The target was a DUF4325 domain-containing protein from Enterobacterales.

Target sequence: MSNVNIKLPRGDLASRRLAIPRRYQIEEAINGSNTVFLDLSEVESISESYADELFGVLTVKYGHEAVLQKVKISGAPKSVVKNIAIVIQRRKNEMLKKSVSVGSSFSYLATC

Starting minibinder: PSEELEKAAVEGVYFAAPRASEEEKKKMAEKALRVLRKMQERGEAKGNEEFPFALGIVVAMLLQKKPKMTDEEIIEAFLEFLKD

Predicted starting complex, target first:
Amino acid sequence: MSNVNIKLPRGDLASRRLAIPRRYQIEEAINGSNTVFLDLSEVESISESYADELFGVLTVKYGHEAVLQKVKISGAPKSVVKNIAIVIQRRKNEMLKKSVSVGSSFSYLATC
Amino acid sequence: PSEELEKAAVEGVYFAAPRASEEEKKKMAEKALRVLRKMQERGEAKGNEEFPFALGIVVAMLLQKKPKMTDEEIIEAFLEFLKD
Repeated sequence: MSNVNIKLPRGDLASRRLAIPRRYQIEEAINGSNTVFLDLSEVESISESYADELFGVLTVKYGHEAVLQKVKISGAPKSVVKNIAIVIQRRKNEMLKKSVSVGSSFSYLATC
Repeated sequence: PSEELEKAAVEGVYFAAPRASEEEKKKMAEKALRVLRKMQERGEAKGNEEFPFALGIVVAMLLQKKPKMTDEEIIEAFLEFLKD
């Protein structure tokens, strides 16, 4: 297990579309069994949509526990922390609700 | 506070203090739990997991800059954080 350092761009991170290549960069490191250290020291703000693409989608894809184990942050301003916290917890809660619903649906498949 | 709320606070600390020693992370986590407990007793805490997770992150950020901050100073700073 090794460490991968990724510095997010300076300024206002607003576009979900621009977050996609950064998310792939993080995923590549996770799949290589690395811990990812995100440096947010030059980020001034982050939209919920950008934060969701980076952290929310990862939470859905890999699970809340794995993301918090393998992805770490440093240097983030208060507003950035707020939006990151919101999107991670929102997606965790959505997965818990979907897990319950999916469990009910899967029962009819077991009879075949 | 419930085990889920306490776990969220600890997770926040570990998420935002990745380069701290294990001993330092444990101290920050203990501080975050104490602050969470105090805020809950005062009716200043929300009952969702988002609140303690954000608190853990903020505690880690503050203590990495100012290791000697008291529980009360952290509570004041976090209440200001919530207003932003």

All structures and binding effects here were computed, and would need experiments to confirm them.

The first variant was Y14W+F53D. Binder Y14 had grazed target K72, while F53 had rested against target L68, A85 and I88. Relative to the starting design, the pair seemed to strongly disfavor complex formation. The model found no reliable pose. Putting a carboxylate on a hydrophobic patch was a likely cost, though the tryptophan may have contributed.

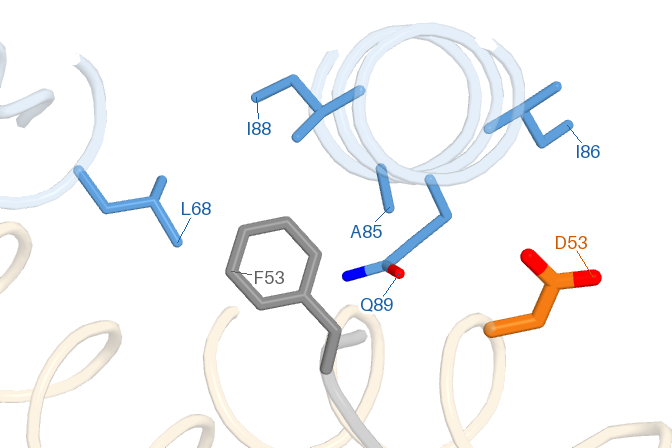
F53D overlaid on the earlier pose near target L68, A85 and I88, with the old side chain gray, the new one orange and target residues blue. Only one of the repeated predictions is pictured each time, with dashes for its possible hydrogen bonds; the description keeps to bonds found in a majority of the models.

In P18Y+F53T, the binder's loop proline had lain against target F37 and K72, and F53 against L68, A85 and I88. Predicted binding after these swaps was greatly reduced. The placement was uncertain, but threonine probably could not cover the surface that the phenyl ring had.

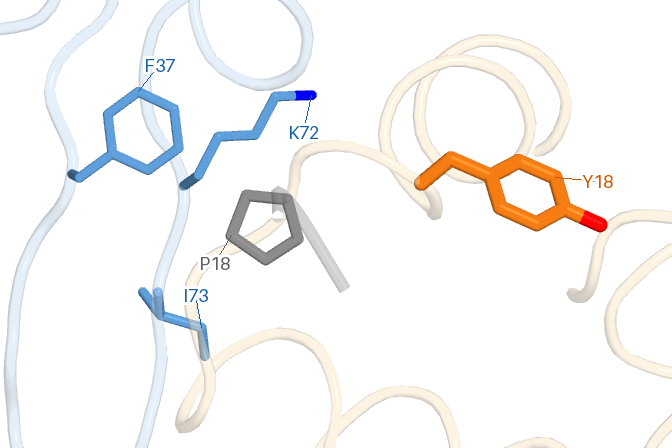
P18Y overlaid on the earlier pose, beside target F37, K72 and I73.

P18E+I57L changed the same proline and a third-helix isoleucine that had touched target V81. Per the model, this probably lowered affinity. No trustworthy pose emerged to show whether the new charge or the altered branching was responsible.

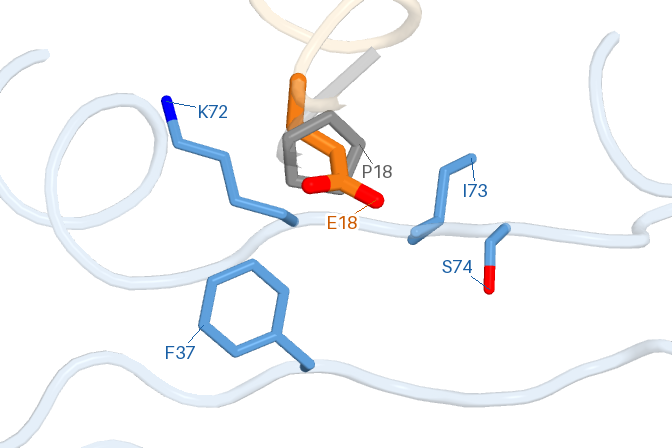
P18E beside target F37, K72, I73 and S74.

F53H+D84P replaced the ring on target L68, A85 and I88, plus the binder's last residue, which had brushed target K78 and K82. The model indicated severely impaired binding. It could not place the binder with confidence. Histidine kept a ring, but perhaps too polar a ring for this patch.

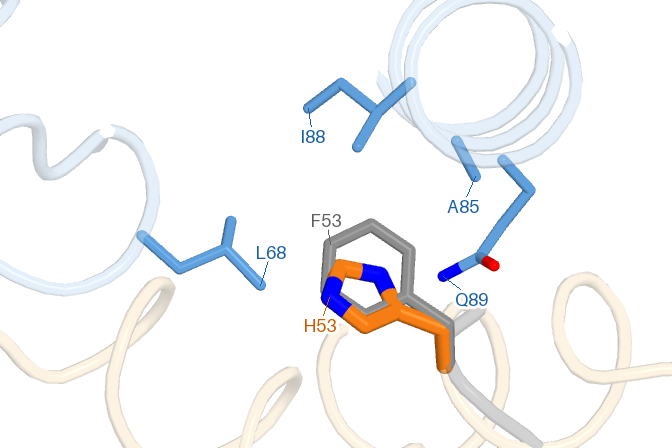
F53H overlaid on the earlier pose, near target L68, A85, I88 and Q89.

Next came Y14F+F15A. Y14 had only skimmed the target, but F15 had nestled among target F55, L68, V71, K72, I73, I84 and I88, with a backbone-to-backbone hydrogen bond to I73. Against the starting design, the pair seemed to disfavor complex formation. The pose was unresolved, though alanine would presumably have left that pocket largely empty.

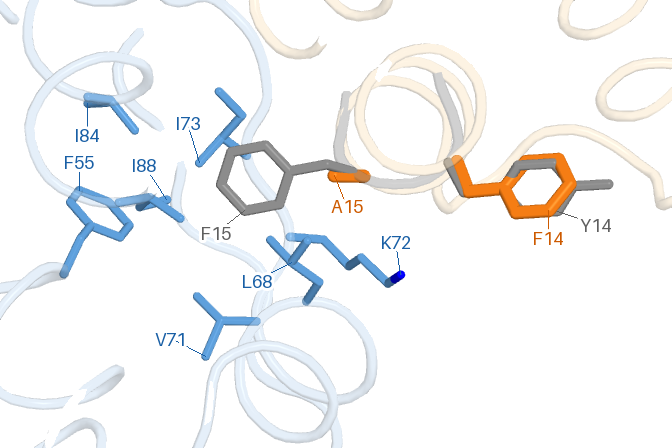
Y14F+F15A overlaid on the earlier pose, with target F55, L68, K72, I73 and I88.

E4R+E50M swapped a glutamate in marginal contact with target K92 and another lying against target Q89. Predicted binding afterward was about unchanged, so the starting design stayed. R4 made no lasting contact. M50 reached target I86 as well as Q89, suggesting room for a nonpolar side chain, though without a net benefit here.

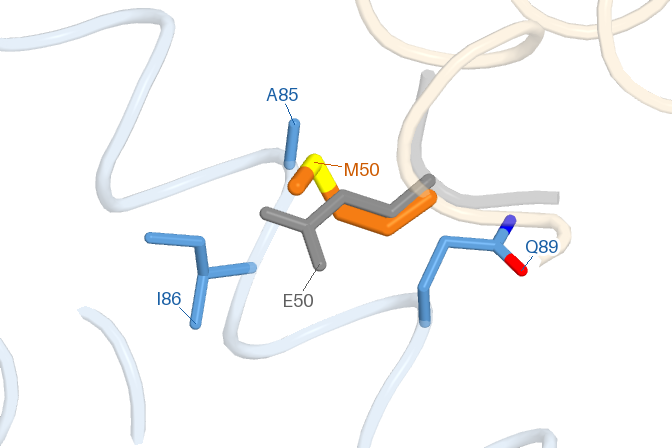
E50M near target A85, I86 and Q89.

F15Y+A54I altered the pocket phenylalanine and an alanine just within reach of target A85. Per the model, this probably lowered affinity sharply. No dependable pose was found. Either a buried hydroxyl or extra bulk at binder position 54 could have spoiled the fit.

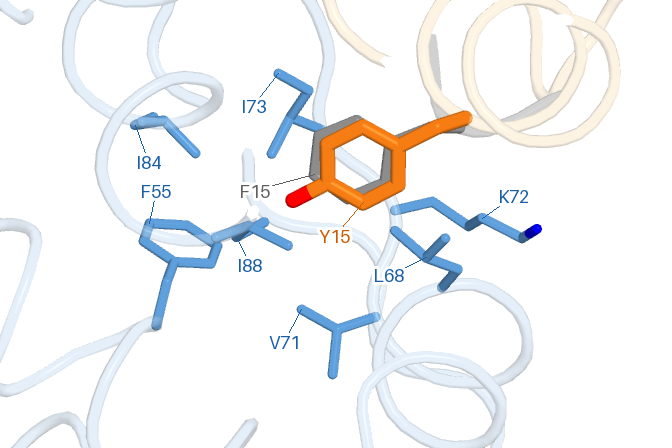
F15Y among target F55, L68, V71, I73, I84 and I88.

P18G+E50L replaced the proline on target F37 and K72 and the glutamate on target Q89. The model indicated greatly improved binding, and this became the current lead. L50 sat against target A85, I86 and Q89, and binder E49 gained a hydrogen bond to Q89. G18 kept only faint contact, and F15 stopped packing against target K72. Leucine plausibly suited the largely nonpolar helix face, but glycine may also have helped by letting the loop relax.

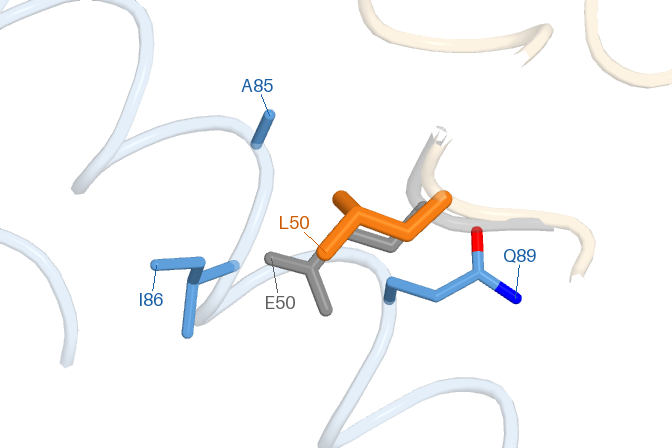
E50L with target A85, I86 and Q89.

Y14H+F81D was built on that lead. Y14 had made a backbone hydrogen bond with target K72, and F81 had lain across target K78, V81 and K82, with a backbone hydrogen bond to K82. Relative to the current lead, the pair seemed to strongly disfavor complex formation. H14 only grazed K72, D81 kept just K78, and binder D84 lost its backbone bond to K82. Nearby lysines apparently could not compensate for losing the aromatic packing and hydrogen bonds.

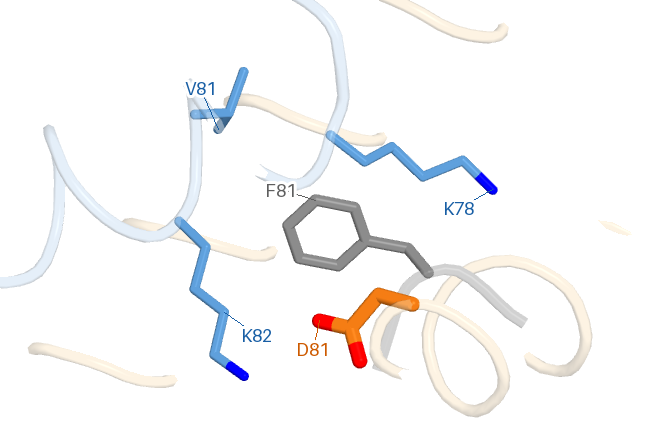
F81D beside target K78, V81 and K82.

In E11D+L82I, binder E11 had hydrogen-bonded to target H64 and touched L68, close to the like-charged E65, while binder L82 had brushed target K82. Binding after the swaps was tentatively predicted to be reduced. D11 lost the H64 bond but stayed near E65, and I82 touched target F106. The shorter acid probably kept the repulsion while giving up the useful reach.

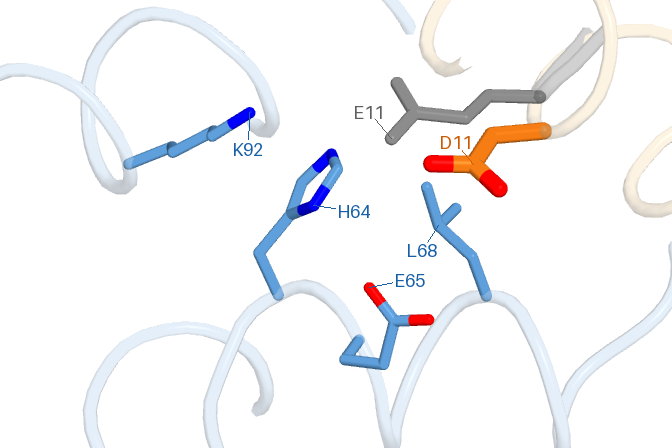
E11D near target H64, E65 and L68.

K25E+P52A changed a lysine that had sat near the target's positive K72 and a third-helix proline with no stable target contact. Per the model, this probably boosted affinity, and it became the current lead. E25 formed a salt bridge with K72, plausibly turning repulsion into attraction. A52 still made no steady contact but may have stabilized its helix. Elsewhere, binder K7 packed against target E65, K46 against target L109, and E49 paired with target K98.

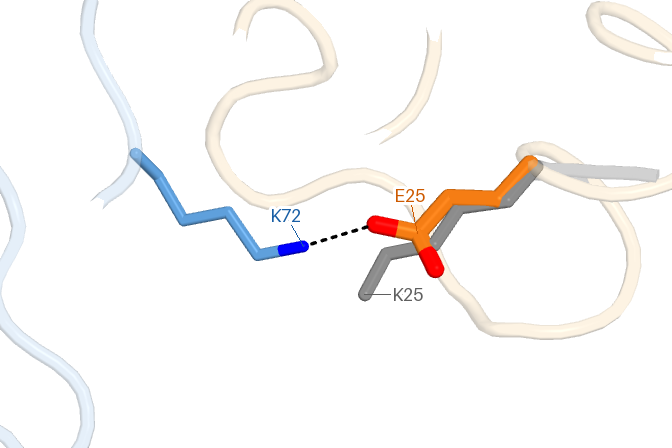
K25E beside target K72.

F15Y+D84P, made on the new lead, changed the ring in the target's F55 pocket and the terminal aspartate grazing target K82. The model indicated severely impaired binding. Y15 kept the backbone bond to target I73 and touched V67, L68 and I88, but no longer packed against F55, V71, I73 or I84. Binder K7 also lost its salt bridge to target E65. P84 made only light contacts, and new backbone bonds nearby evidently did not compensate. The pocket probably had no place for a hydroxyl.

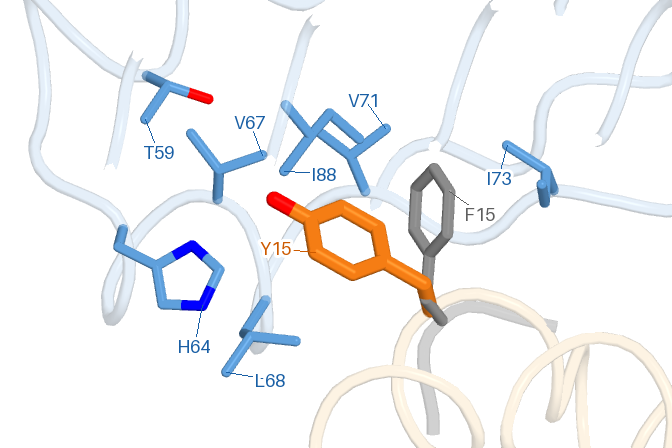
F15Y among target V67, L68, V71, I73 and I88.

E49A+L50S changed neighbors on the binder's third helix. E49 had hydrogen-bonded to target Q89 and formed salt bridges with K92 and K98, while L50 had touched target A85, I86, Q89, F106 and L109. Compared with the current lead, the pair seemed to strongly disfavor complex formation. A49 merely touched Q89, S50 kept only I86 and Q89, and the binder's E25 salt bridge disappeared. Losing both charge pairing and hydrophobic coverage was the likely cause.

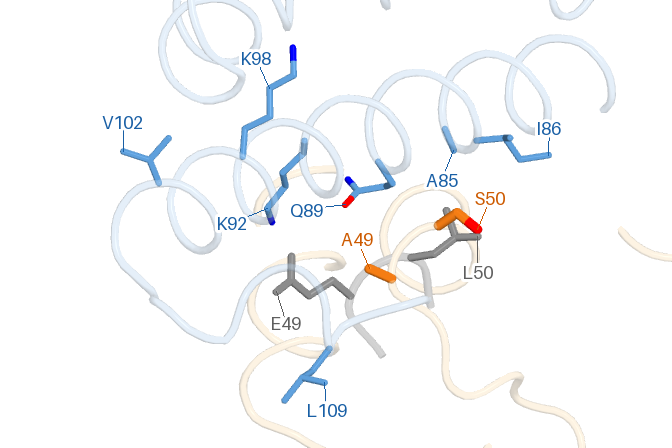
E49A+L50S with target I86, Q89, K92, K98 and L109.

E49K+L50F replaced the same salt-bridging glutamate and well-packed leucine. Predicted binding afterward was greatly reduced. K49 sat near the target's K92, positive against positive. F50 kept target A85, I86 and Q89 but missed F106 and L109, and binder K46 and F51 also lost L109. Repulsion and a poorly fitting ring could both have mattered.

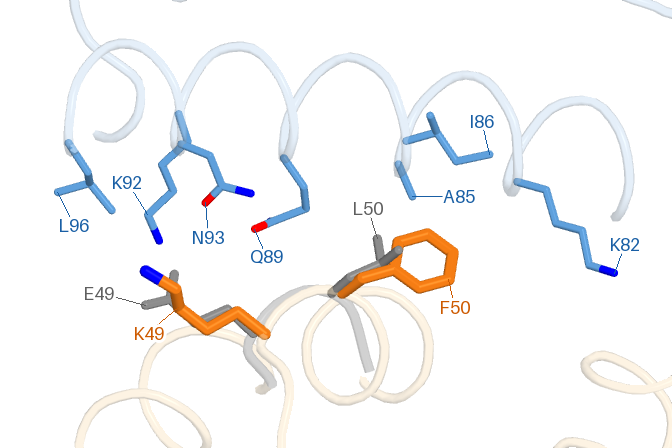
E49K+L50F near target A85, I86, Q89 and K92.

R19M+L50F combined that leucine swap with a change to the loop arginine, which had hydrogen-bonded to target N5 and leaned on F37. Per the model, this probably lowered affinity a great deal. M19 kept F37 but lost the hydrogen bond, and binder E11 lost its bond to target H64. F50 again missed F106 and L109, suggesting that shape mattered here as well as hydrophobicity.

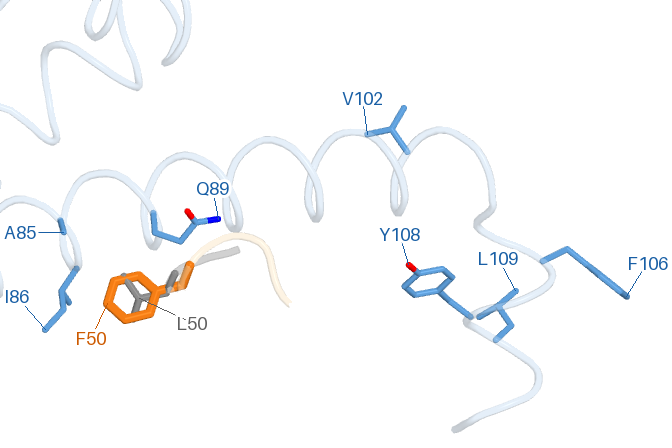
L50F with target A85, I86, Q89, F106 and L109.

F15Y+M61W changed the pocket ring and a methionine that had touched target V81. The model indicated severely impaired binding. The binder shifted, with W61 touching target I73, S74, A76 and V81 and hydrogen-bonding to the I73 backbone. Y15 again lost target F55 and I84, and binder K7 lost its salt bridge. The tryptophan's added contacts apparently could not offset a poorer fit in the pocket.

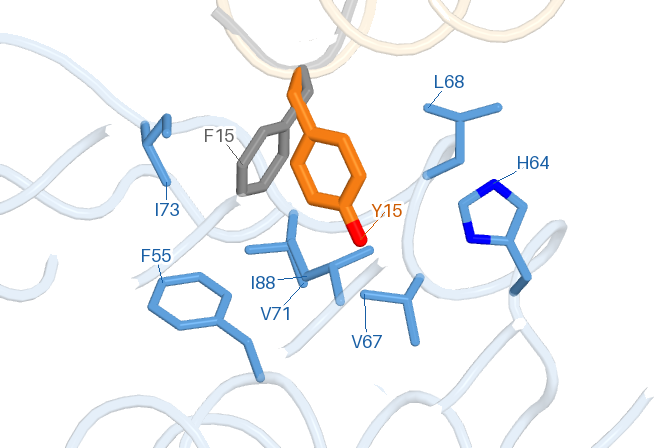
F15Y among target F55, V67, L68, V71, I73 and I88.

L50N+F53Q put amides in place of the leucine reaching target F106 and L109 and the ring on target L68, A85 and I88. Relative to the current lead, the pair seemed to strongly disfavor complex formation. No credible pose remained, probably because both hydrophobic patches now faced polar groups.

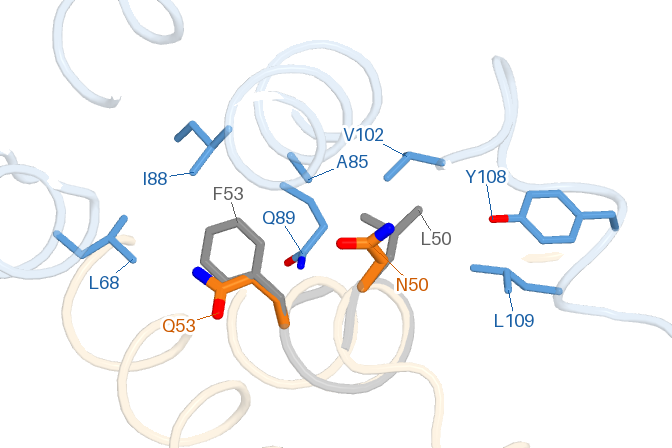
L50N+F53Q overlaid on the earlier pose, near target L68, A85, I88, Q89 and L109.

The best design overall carried P18G+K25E+E50L+P52A. It had a confidently modelled interface and was predicted to bind far better than the starting design.

Final sequence: PSEELEKAAVEGVYFAAGRASEEEEKKMAEKALRVLRKMQERGEAKGNELFAFALGIVVAMLLQKKPKMTDEEIIEAFLEFLKD

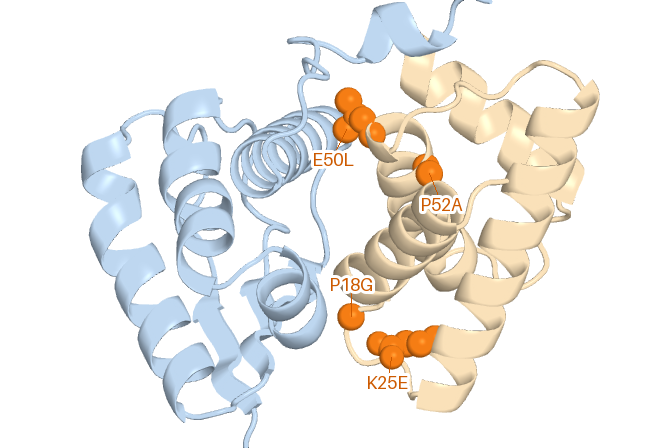
The final complex, with the target pale blue, the binder pale orange and side chains that differ from the start as orange spheres.

Since every variant paired two swaps, individual preferences remained inferences. The predictions favored a hydrophobic core of contacts: binder F15 in the pocket around target F55, I73 and I84, F53 on target L68, A85 and I88, and L50 spanning target I86, F106 and L109. Binder F81 added aromatic packing along target K78, V81 and K82, with I57 and M61 also covering V81.

Around that core, they favored well-matched polar groups: binder E25 opposite target K72, E49 facing target Q89, K92 and K98, K7 against target E65, E11 long enough to reach target H64, and R19 bonding to target N5. The best design also had glycine in the loop at binder position 18 and alanine in the helix at 52.

The choices to avoid, going by the predictions, were tyrosine or alanine at binder position 15, polar residues at 53, serine, asparagine or phenylalanine at 50, aspartate at 11 or 81, and lysine facing the target's lysines.